Designing a minibinder against a MarR family winged helix-turn-helix transcriptional regulator

Target sequence: MVDLDMTASEINALGNLADGQSRTVSQVAALIGARPTTLTSVLDRLDKRELITRVTRAGDRRSVLIELTDTGRATADAIRRTLADLESRTLGDLPPEVVAGFYTVLDALIEDNR

Starting binder sequence: SEEERERRFHRNAVAALLQRLFNRHARKAFRKRLREEGLDEGVDEEEEDEELVEFAALFEPFMNAFIDEVLAKVDAAQ

Structure prediction before any mutation:
Amino acid sequence: MVDLDMTASEINALGNLADGQSRTVSQVAALIGARPTTLTSVLDRLDKRELITRVTRAGDRRSVLIELTDTGRATADAIRRTLADLESRTLGDLPPEVVAGFYTVLDALIEDNR
Amino acid sequence: SEEERERRFHRNAVAALLQRLFNRHARKAFRKRLREEGLDEGVDEEEEDEELVEFAALFEPFMNAFIDEVLAKVDAAQ
Repeated sequence: MVDLDMTASEINALGNLADGQSRTVSQVAALIGARPTTLTSVLDRLDKRELITRVTRAGDRRSVLIELTDTGRATADAIRRTLADLESRTLGDLPPEVVAGFYTVLDALIEDNR
Repeated sequence: SEEERERRFHRNAVAALLQRLFNRHARKAFRKRLREEGLDEGVDEEEEDEELVEFAALFEPFMNAFIDEVLAKVDAAQ
């Protein structure tokens, strides 16, 4: 059951962690496309919600592993389904050329900022 | 109210979906660039992750502006 008070950043982070792999903070940052400073506050809130834990590797205090709790896994799975359903209900029924146009606009913006 | 909380969650889910689509596309573009430059072999995984974050950060202002525009239209439709 997904908490209705979750922020967009929390939803995005959990949705990307749904594969259940343990990741460093840097790996999570790369996965969701967020800077580490922004990610820290999101992870703090997820930890407070008891959806993740932080585990320090022996001998490397900078390498904190982010792991889902059992509740965190259930929440992440529900989020993944919610986002998949939203995408299907919205983008899935559009003409393919409209969806392709959206990605073409993204490509143009990406190429301009090279 | 519960209705207000449901509307807020829907807005947050739309924003999260858009963030996910942008970031997924940025990762694809980044990896395509690495392959075209022949840099996808022998690169330290940690180094590649740091470069991906910096690459994605280039689009953050555009992503945020796009998301804000979509959310404004979602609000107007309610």

All structures and outcomes here are computed predictions, and none has been confirmed by experiment.

1. Is the design with binder edits A56P and E60S a gain, a loss or neutral for binding? A predicted loss, so the starting design remains the reference, the best so far and the base for further edits. In the binder's second helix, S60 trades a salt bridge to target R35 for a hydrogen bond to the backbone of target G33, while P56 loses alanine's faint contact with G33. The missing charge pair may matter, as may proline's tendency to disrupt helices.

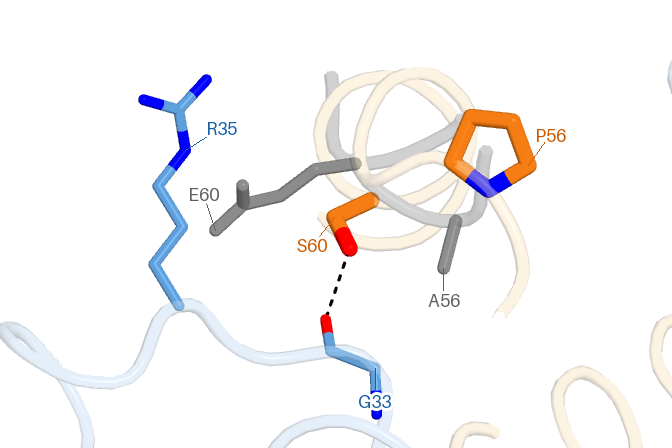
Binder edits A56P and E60S, with old side chains in gray, new ones in orange, and target G33 and R35 in blue. The close-ups each come from a single predicted structure, whose polar contacts are dashed; the description keeps to bonds found in a majority of the models.

2. Are Q19R and F22W predicted to strengthen or weaken binding? Neither; predicted binding stays about the same, and the reference is unchanged. In the binder's first helix, W22 rests against target L106 just as phenylalanine does. Binder Q19 only grazes target A8, S9 and N12, and R19 only grazes N12. Neither larger side chain finds a new partner, which may explain the level result.

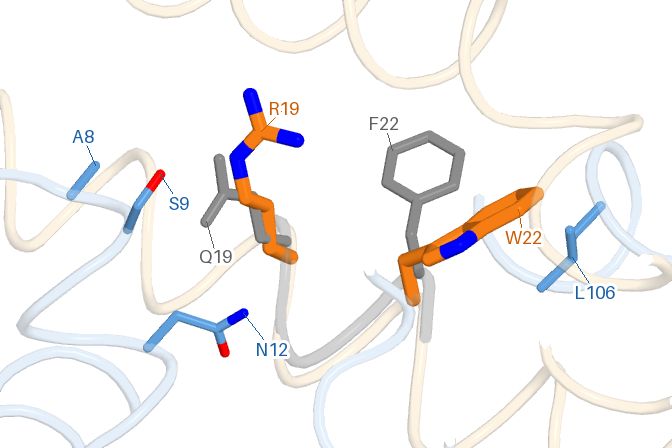
Binder edits Q19R and F22W with target A8, S9, N12 and L106.

3. How do F22M and N23F rate as changes to binding? Beneficial, by prediction, and this design becomes the reference. Flexible binder M22 keeps target L106 and also reaches F102. Binder F23 gives up asparagine's hydrogen bond to the backbone of target I32 but spreads across A30, L31, I32 and G33. Broader nonpolar contact seems to outweigh the lost bond, although neither edit can be credited alone.

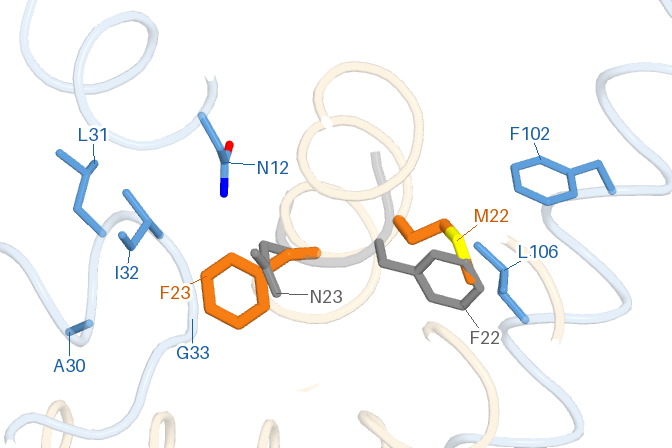
Binder edits F22M and N23F with target A30 to G33, F102 and L106.

4. What verdict describes the predicted effect of F9L and A65S on binding? None, and neither edit is kept. Binder F9 lies against target V2, L4 and I11, whereas L9 meets M1, L4 and D5. Binder A16 gains a backbone hydrogen bond to target N12, but binder R5 loses its salt bridge to target D5, so the changes may cancel. Binder position 65 has no lasting target contact in either form.

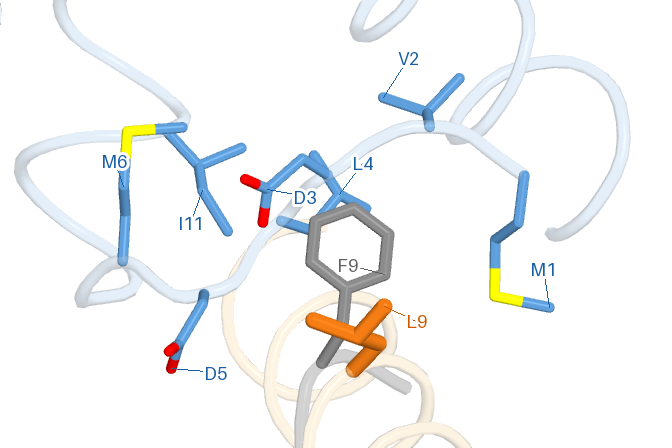
Binder edit F9L with target M1 to M6 and I11.

5. Is the design with A29F and A56E a better binder than the reference? No, it is predicted to be poorer and is set aside. Binder A29 skims target D107 and I110, while F29 presses against I110 and E111. Binder E56, however, loosens alanine's contact with target G33. Binder M22 also loses target F102, and binder F23 loses target A30 and L31, suggesting that the added bulk disturbs the existing fit.

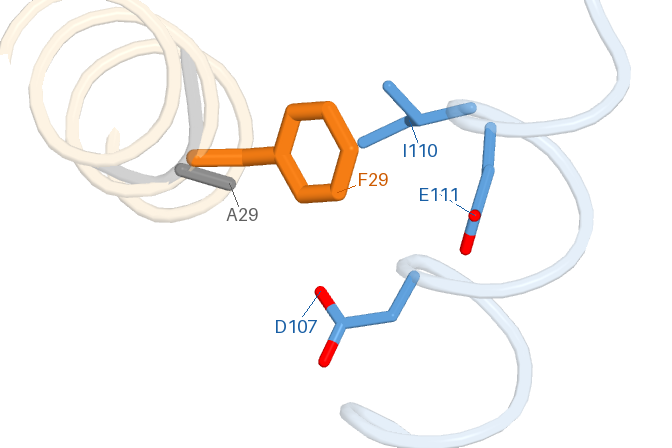
Binder edit A29F with target D107, I110 and E111.

6. If the budget covers only designs that improve binding, does the one with A13L, L21I and A26F qualify? It qualifies; predicted binding goes up, and it becomes the reference. Where the alanines hardly reach the target, binder L13 now settles against target I11, T82 and L83, and binder F26 against target L106 and I110. Binder I21 stays as loosely engaged as leucine. Filling space beside these largely hydrophobic patches is a plausible cause, though no edit is tested alone.

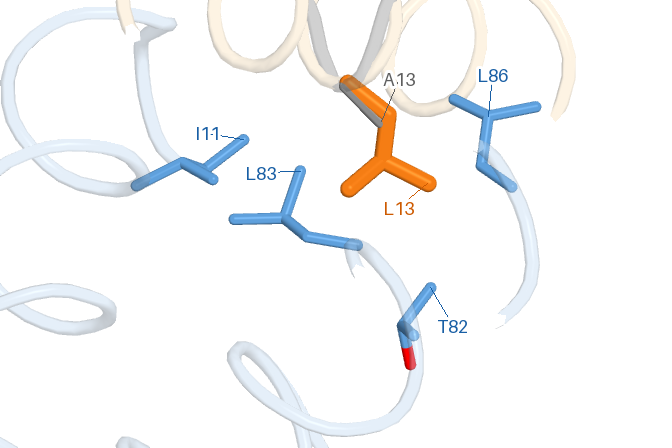
Binder edit A13L with target I11, T82, L83 and L86.

7. Do F9I and E60D amount to a gain, a loss or no change in binding? A predicted gain, and both pass into the reference. Binder I9 keeps target L4 and adds D5, leaving V2 and I11. The shorter binder D60 loses the salt bridge to target R35, which binder E54 takes over. Target N12 also gains hydrogen bonds with binder Q19 and the backbone of binder A16. A smaller residue at binder position 9 may let the helix settle differently, since the A16 bond also appears with L9.

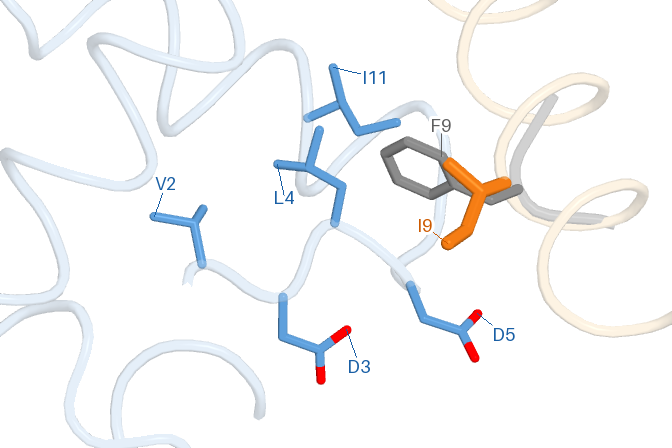
Binder edit F9I with target V2, D3, L4, D5 and I11.

8. Should F23L and F26K be expected to strengthen or weaken binding? They are predicted to weaken it, so the reference keeps both rings. Binder L23 holds target I32 and G33 but no longer covers A30 and L31. Binder K26 leaves target L106 and only brushes I110. New salt bridges from binder K28 and K32 to target D107 and E111 apparently cannot repay the lost hydrophobic contact.

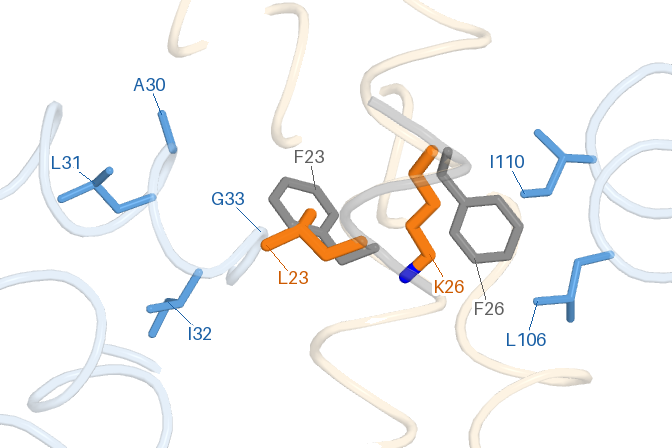
Binder edits F23L and F26K with target A30 to G33, L106 and I110.

9. How should I9F, L13Q and F62I be rated for binding? Very harmful, according to the prediction, and all are discarded. Polar binder Q13 makes only glancing contact where leucine sits against target I11 and T82. Binder I62 retains target L109 but loses L106. Binder F9 recovers target V2 and I11, while the hydrogen bonds from binder A16 and Q19 to target N12 vanish. Weakening several patches together may explain the size of the drop.

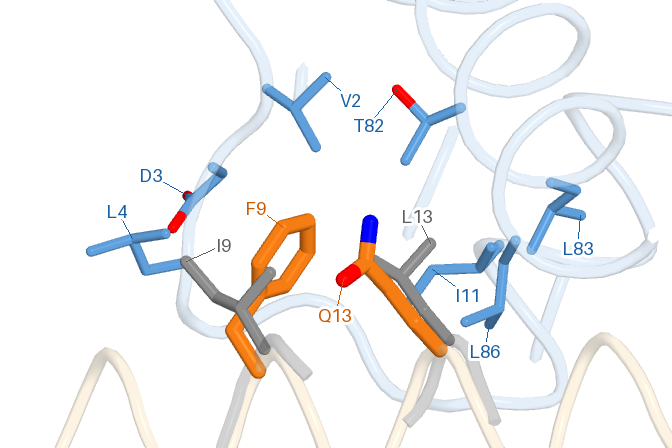
Binder edits I9F and L13Q with target V2, L4, I11, T82, L83 and L86.

10. What is the predicted consequence of H25F and F62L for binding? Decline, so the reference stands. Binder F25 keeps target Y103 and L106 and reaches I110, but cannot make histidine's hydrogen bond to D107. Binder L62 keeps target L109 and loses L106, which also slips away from binder M22 and F26. Either the missing bond or the thinner cover over target L106 could be responsible.

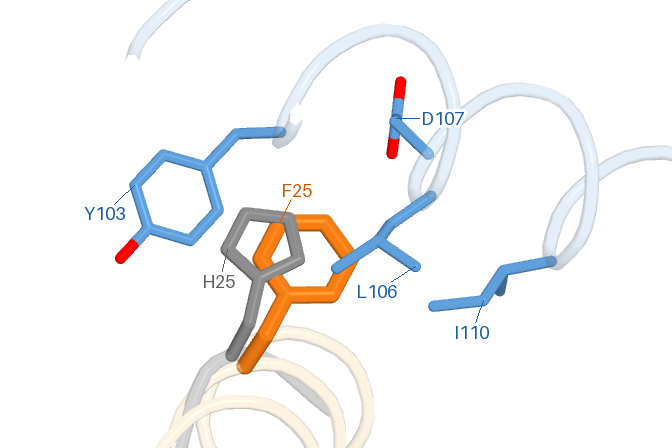
Binder edit H25F with target Y103, L106, D107 and I110.

11. Does the design with L13V, L17Y and Q19L bind better than the reference? No, it is predicted to be far poorer and is dropped. It cannot be placed reliably on the target, so no new contacts explain the result. In the reference, binder L13 meets target I11 and T82, binder L17 meets target L86 and E87, and binder Q19 hydrogen bonds to target N12. Valine is shorter, tyrosine is bulkier and a leucine side chain cannot hydrogen bond, so any of the edits might contribute.

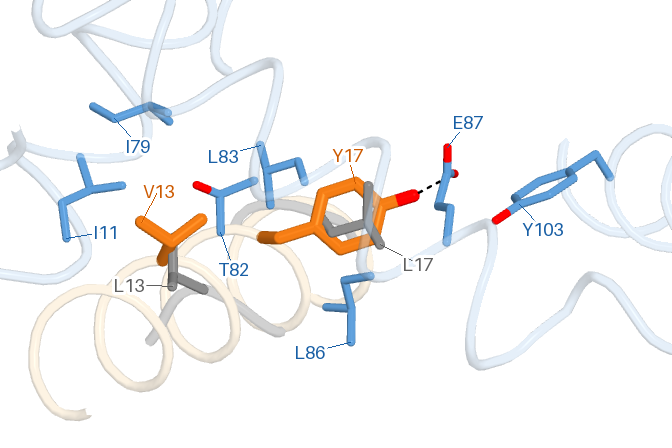
Binder edits L13V and L17Y with target I11, T82, L83, L86 and E87.

12. Would I9F with F59N qualify for a budget reserved for improved binding? It would not; predicted binding goes down, and the reference is retained. Binder N59 hydrogen bonds to target N113 but forfeits the ring's contacts with L109 and I110. Binder F9 again reaches target V2 and I11, and again binder A16 and Q19 lose their bonds to target N12. That repetition implicates F9 in the rearrangement, but its share of the decline is unknown.

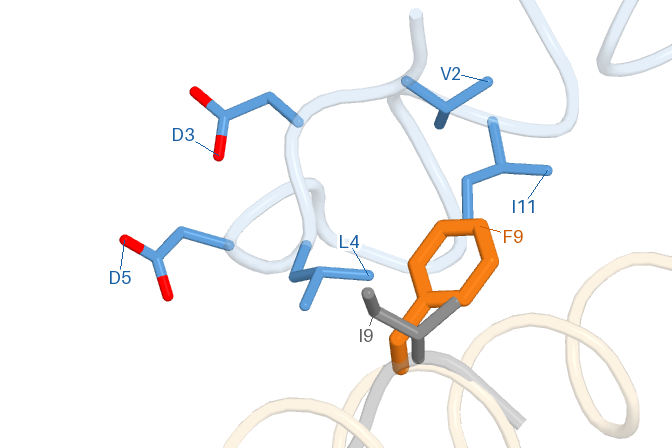
Binder edit I9F with target V2, D3, L4, D5 and I11.

13. Are I9K and F55W a gain, a loss or neutral for binding? A predicted loss, and neither is carried forward. Binder K9 forms a salt bridge with target D3 in place of isoleucine's contacts with L4 and D5. Binder W55 stays against target I110 and adds a hydrogen bond to the backbone of N113. These polar additions may be worth less than what disappears, including the salt bridge from binder E54 to target R35.

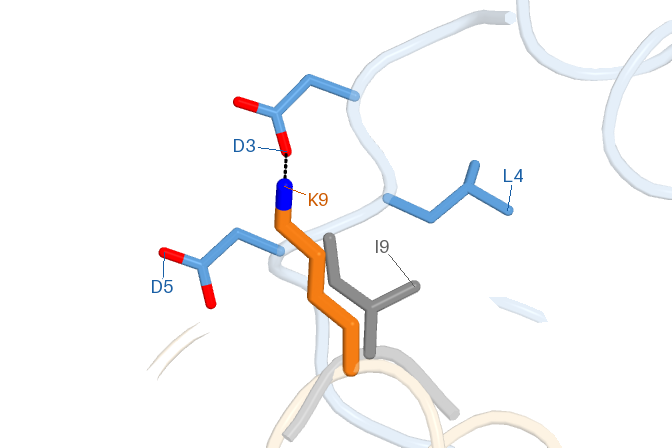
Binder edit I9K with target D3, L4 and D5.

14. Is the design with R5K and R33M expected to bind more strongly or more weakly? Neither; predicted binding is about level, and the reference stays. Binder K5 preserves the salt bridge to target D3 and adds contact with D5. Binder M33 still lies along target R114, though without arginine's hydrogen bonds to the backbones of I110 and R114. Keeping the charge at one site and a long side chain at the other appears sufficient.

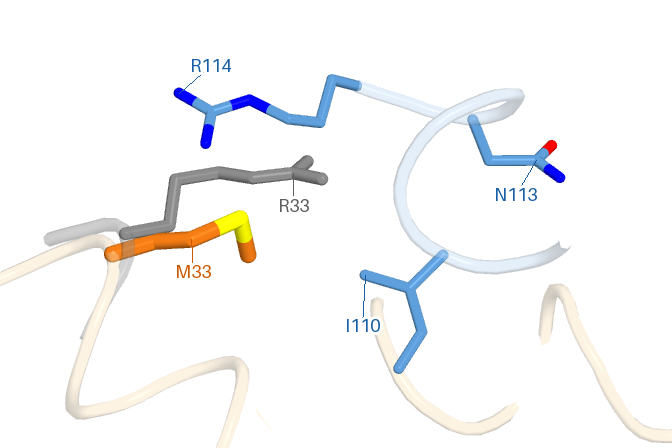
Binder edit R33M with target I110, N113 and R114.

15. What rating do Q19E, R20F and I21R earn for binding? Harmful, as modelled, so they are left behind. Binder E19 keeps the hydrogen bond to target N12, and binder F20 meets target N16 where arginine has only faint contacts with N12 and L83. Binder R21 abandons isoleucine's contact with target Y103 to pair with E87, while binder R24 loses its own bridge to that residue. The new charge pair thus seems merely to replace an existing one, and binder E54 loses target R35 as well.

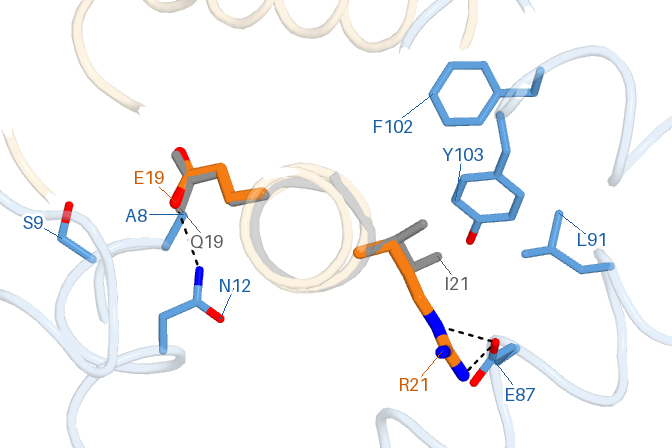
Binder edits Q19E and I21R with target N12, E87, L91, F102 and Y103.

16. Which word sums up the expected effect of L17M and H25R on binding? Decline, and the reference is kept. Binder M17 touches target L86 and E87 as leucine does. Binder R25 keeps target Y103 and L106 and turns the hydrogen bond with D107 into a salt bridge. The cost may lie nearby, where binder M22 loses target F102 and binder F26 loses target L106.

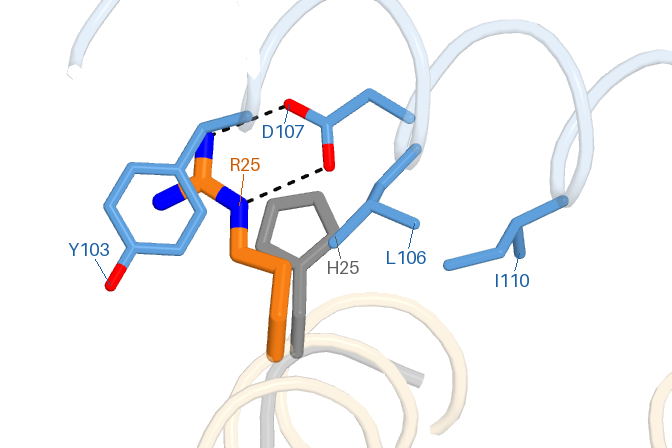
Binder edit H25R with target Y103, L106, D107 and I110.

17. Do L17R, Q19E and F23N make a better binder than the reference? No, a much poorer one is predicted, and the edits are not adopted. Binder R17 gains a salt bridge to target E87 but leaves L86, and binder R24 again loses its bridge. Binder N23 regains the bond to the backbone of target I32 at the expense of A30, L31 and G33, while binder E19 still bonds to target N12. Lost nonpolar contact at binder positions 17 and 23 is a likely contributor.

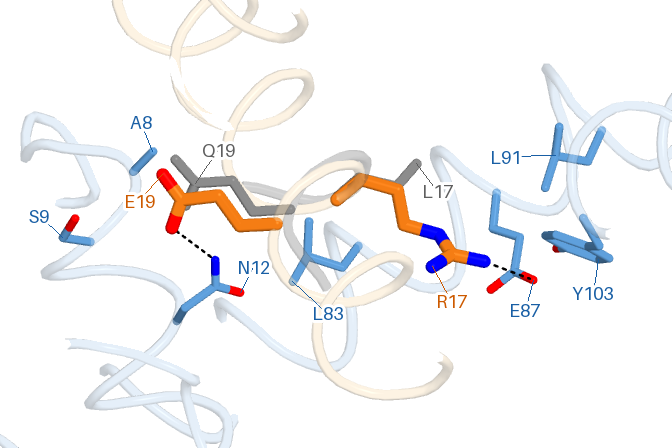
Binder edits L17R and Q19E with target N12, L83, E87, L91 and Y103.

18. With funds only for improved binding, do A16R, R33L and E54D qualify? They do not; predicted binding falls sharply, and the reference holds. No dependable bound arrangement emerges, so any explanation is tentative. In the reference, small binder A16 nestles against target A8 and I11, where arginine may not fit. Binder L33 could not make arginine's hydrogen bonds to the target backbone at I110 and R114, and binder D54 might fall short of target R35.

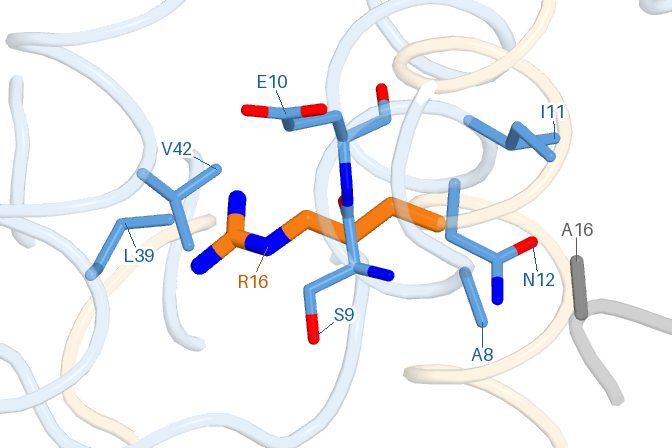
Binder edit A16R, laid onto the reference's pose, with target A8 to N12, L39 and V42.

The best design overall is design 7, which carries F9I, A13L, L21I, F22M, N23F, A26F and E60D. It is predicted to bind far better than the start, and its interface is modelled with confidence.

Final binder sequence: SEEERERRIHRNLVAALLQRIMFRHFRKAFRKRLREEGLDEGVDEEEEDEELVEFAALFDPFMNAFIDEVLAKVDAAQ

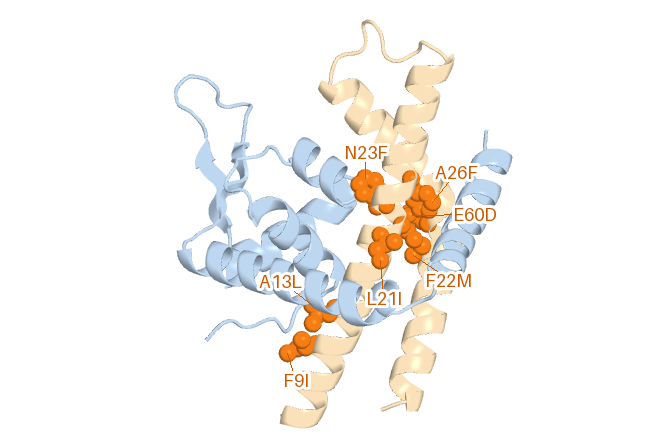
The whole final complex, with the target in pale blue, the binder in pale orange and side chains that differ from the start as orange spheres.

The predictions favor broad hydrophobic contact with this target. On the binder's first helix, that means an aromatic F23 across target A30 to G33, flexible M22 and aromatic F26 over target F102, L106 and I110, and leucines at 13 and 17 against target I11, T82 and L86. Binder I9 and I21 add aliphatic contact with target L4 and Y103, while binder position 16 probably needs to stay small. On the second helix, binder F59 and F62 extend the cover over target L106, L109 and I110. Because the edits come in groups, these individual preferences are inferences.

Polar contacts complete the favored interface: binder Q19 and H25 hydrogen bond to target N12 and D107, and binder R5, R8, R24 and E54 pair with target D3, D5, E87 and R35, respectively. Binder positions 5 and 33 appear to tolerate lysine and methionine. The predictions disfavor designs that put polar or charged side chains at the hydrophobic positions, shrink the rings at binder 23 or 62, replace binder H25, or put proline or glutamate at binder 56. Above all, they favor preserving nonpolar contact over trading it for a new salt bridge or hydrogen bond.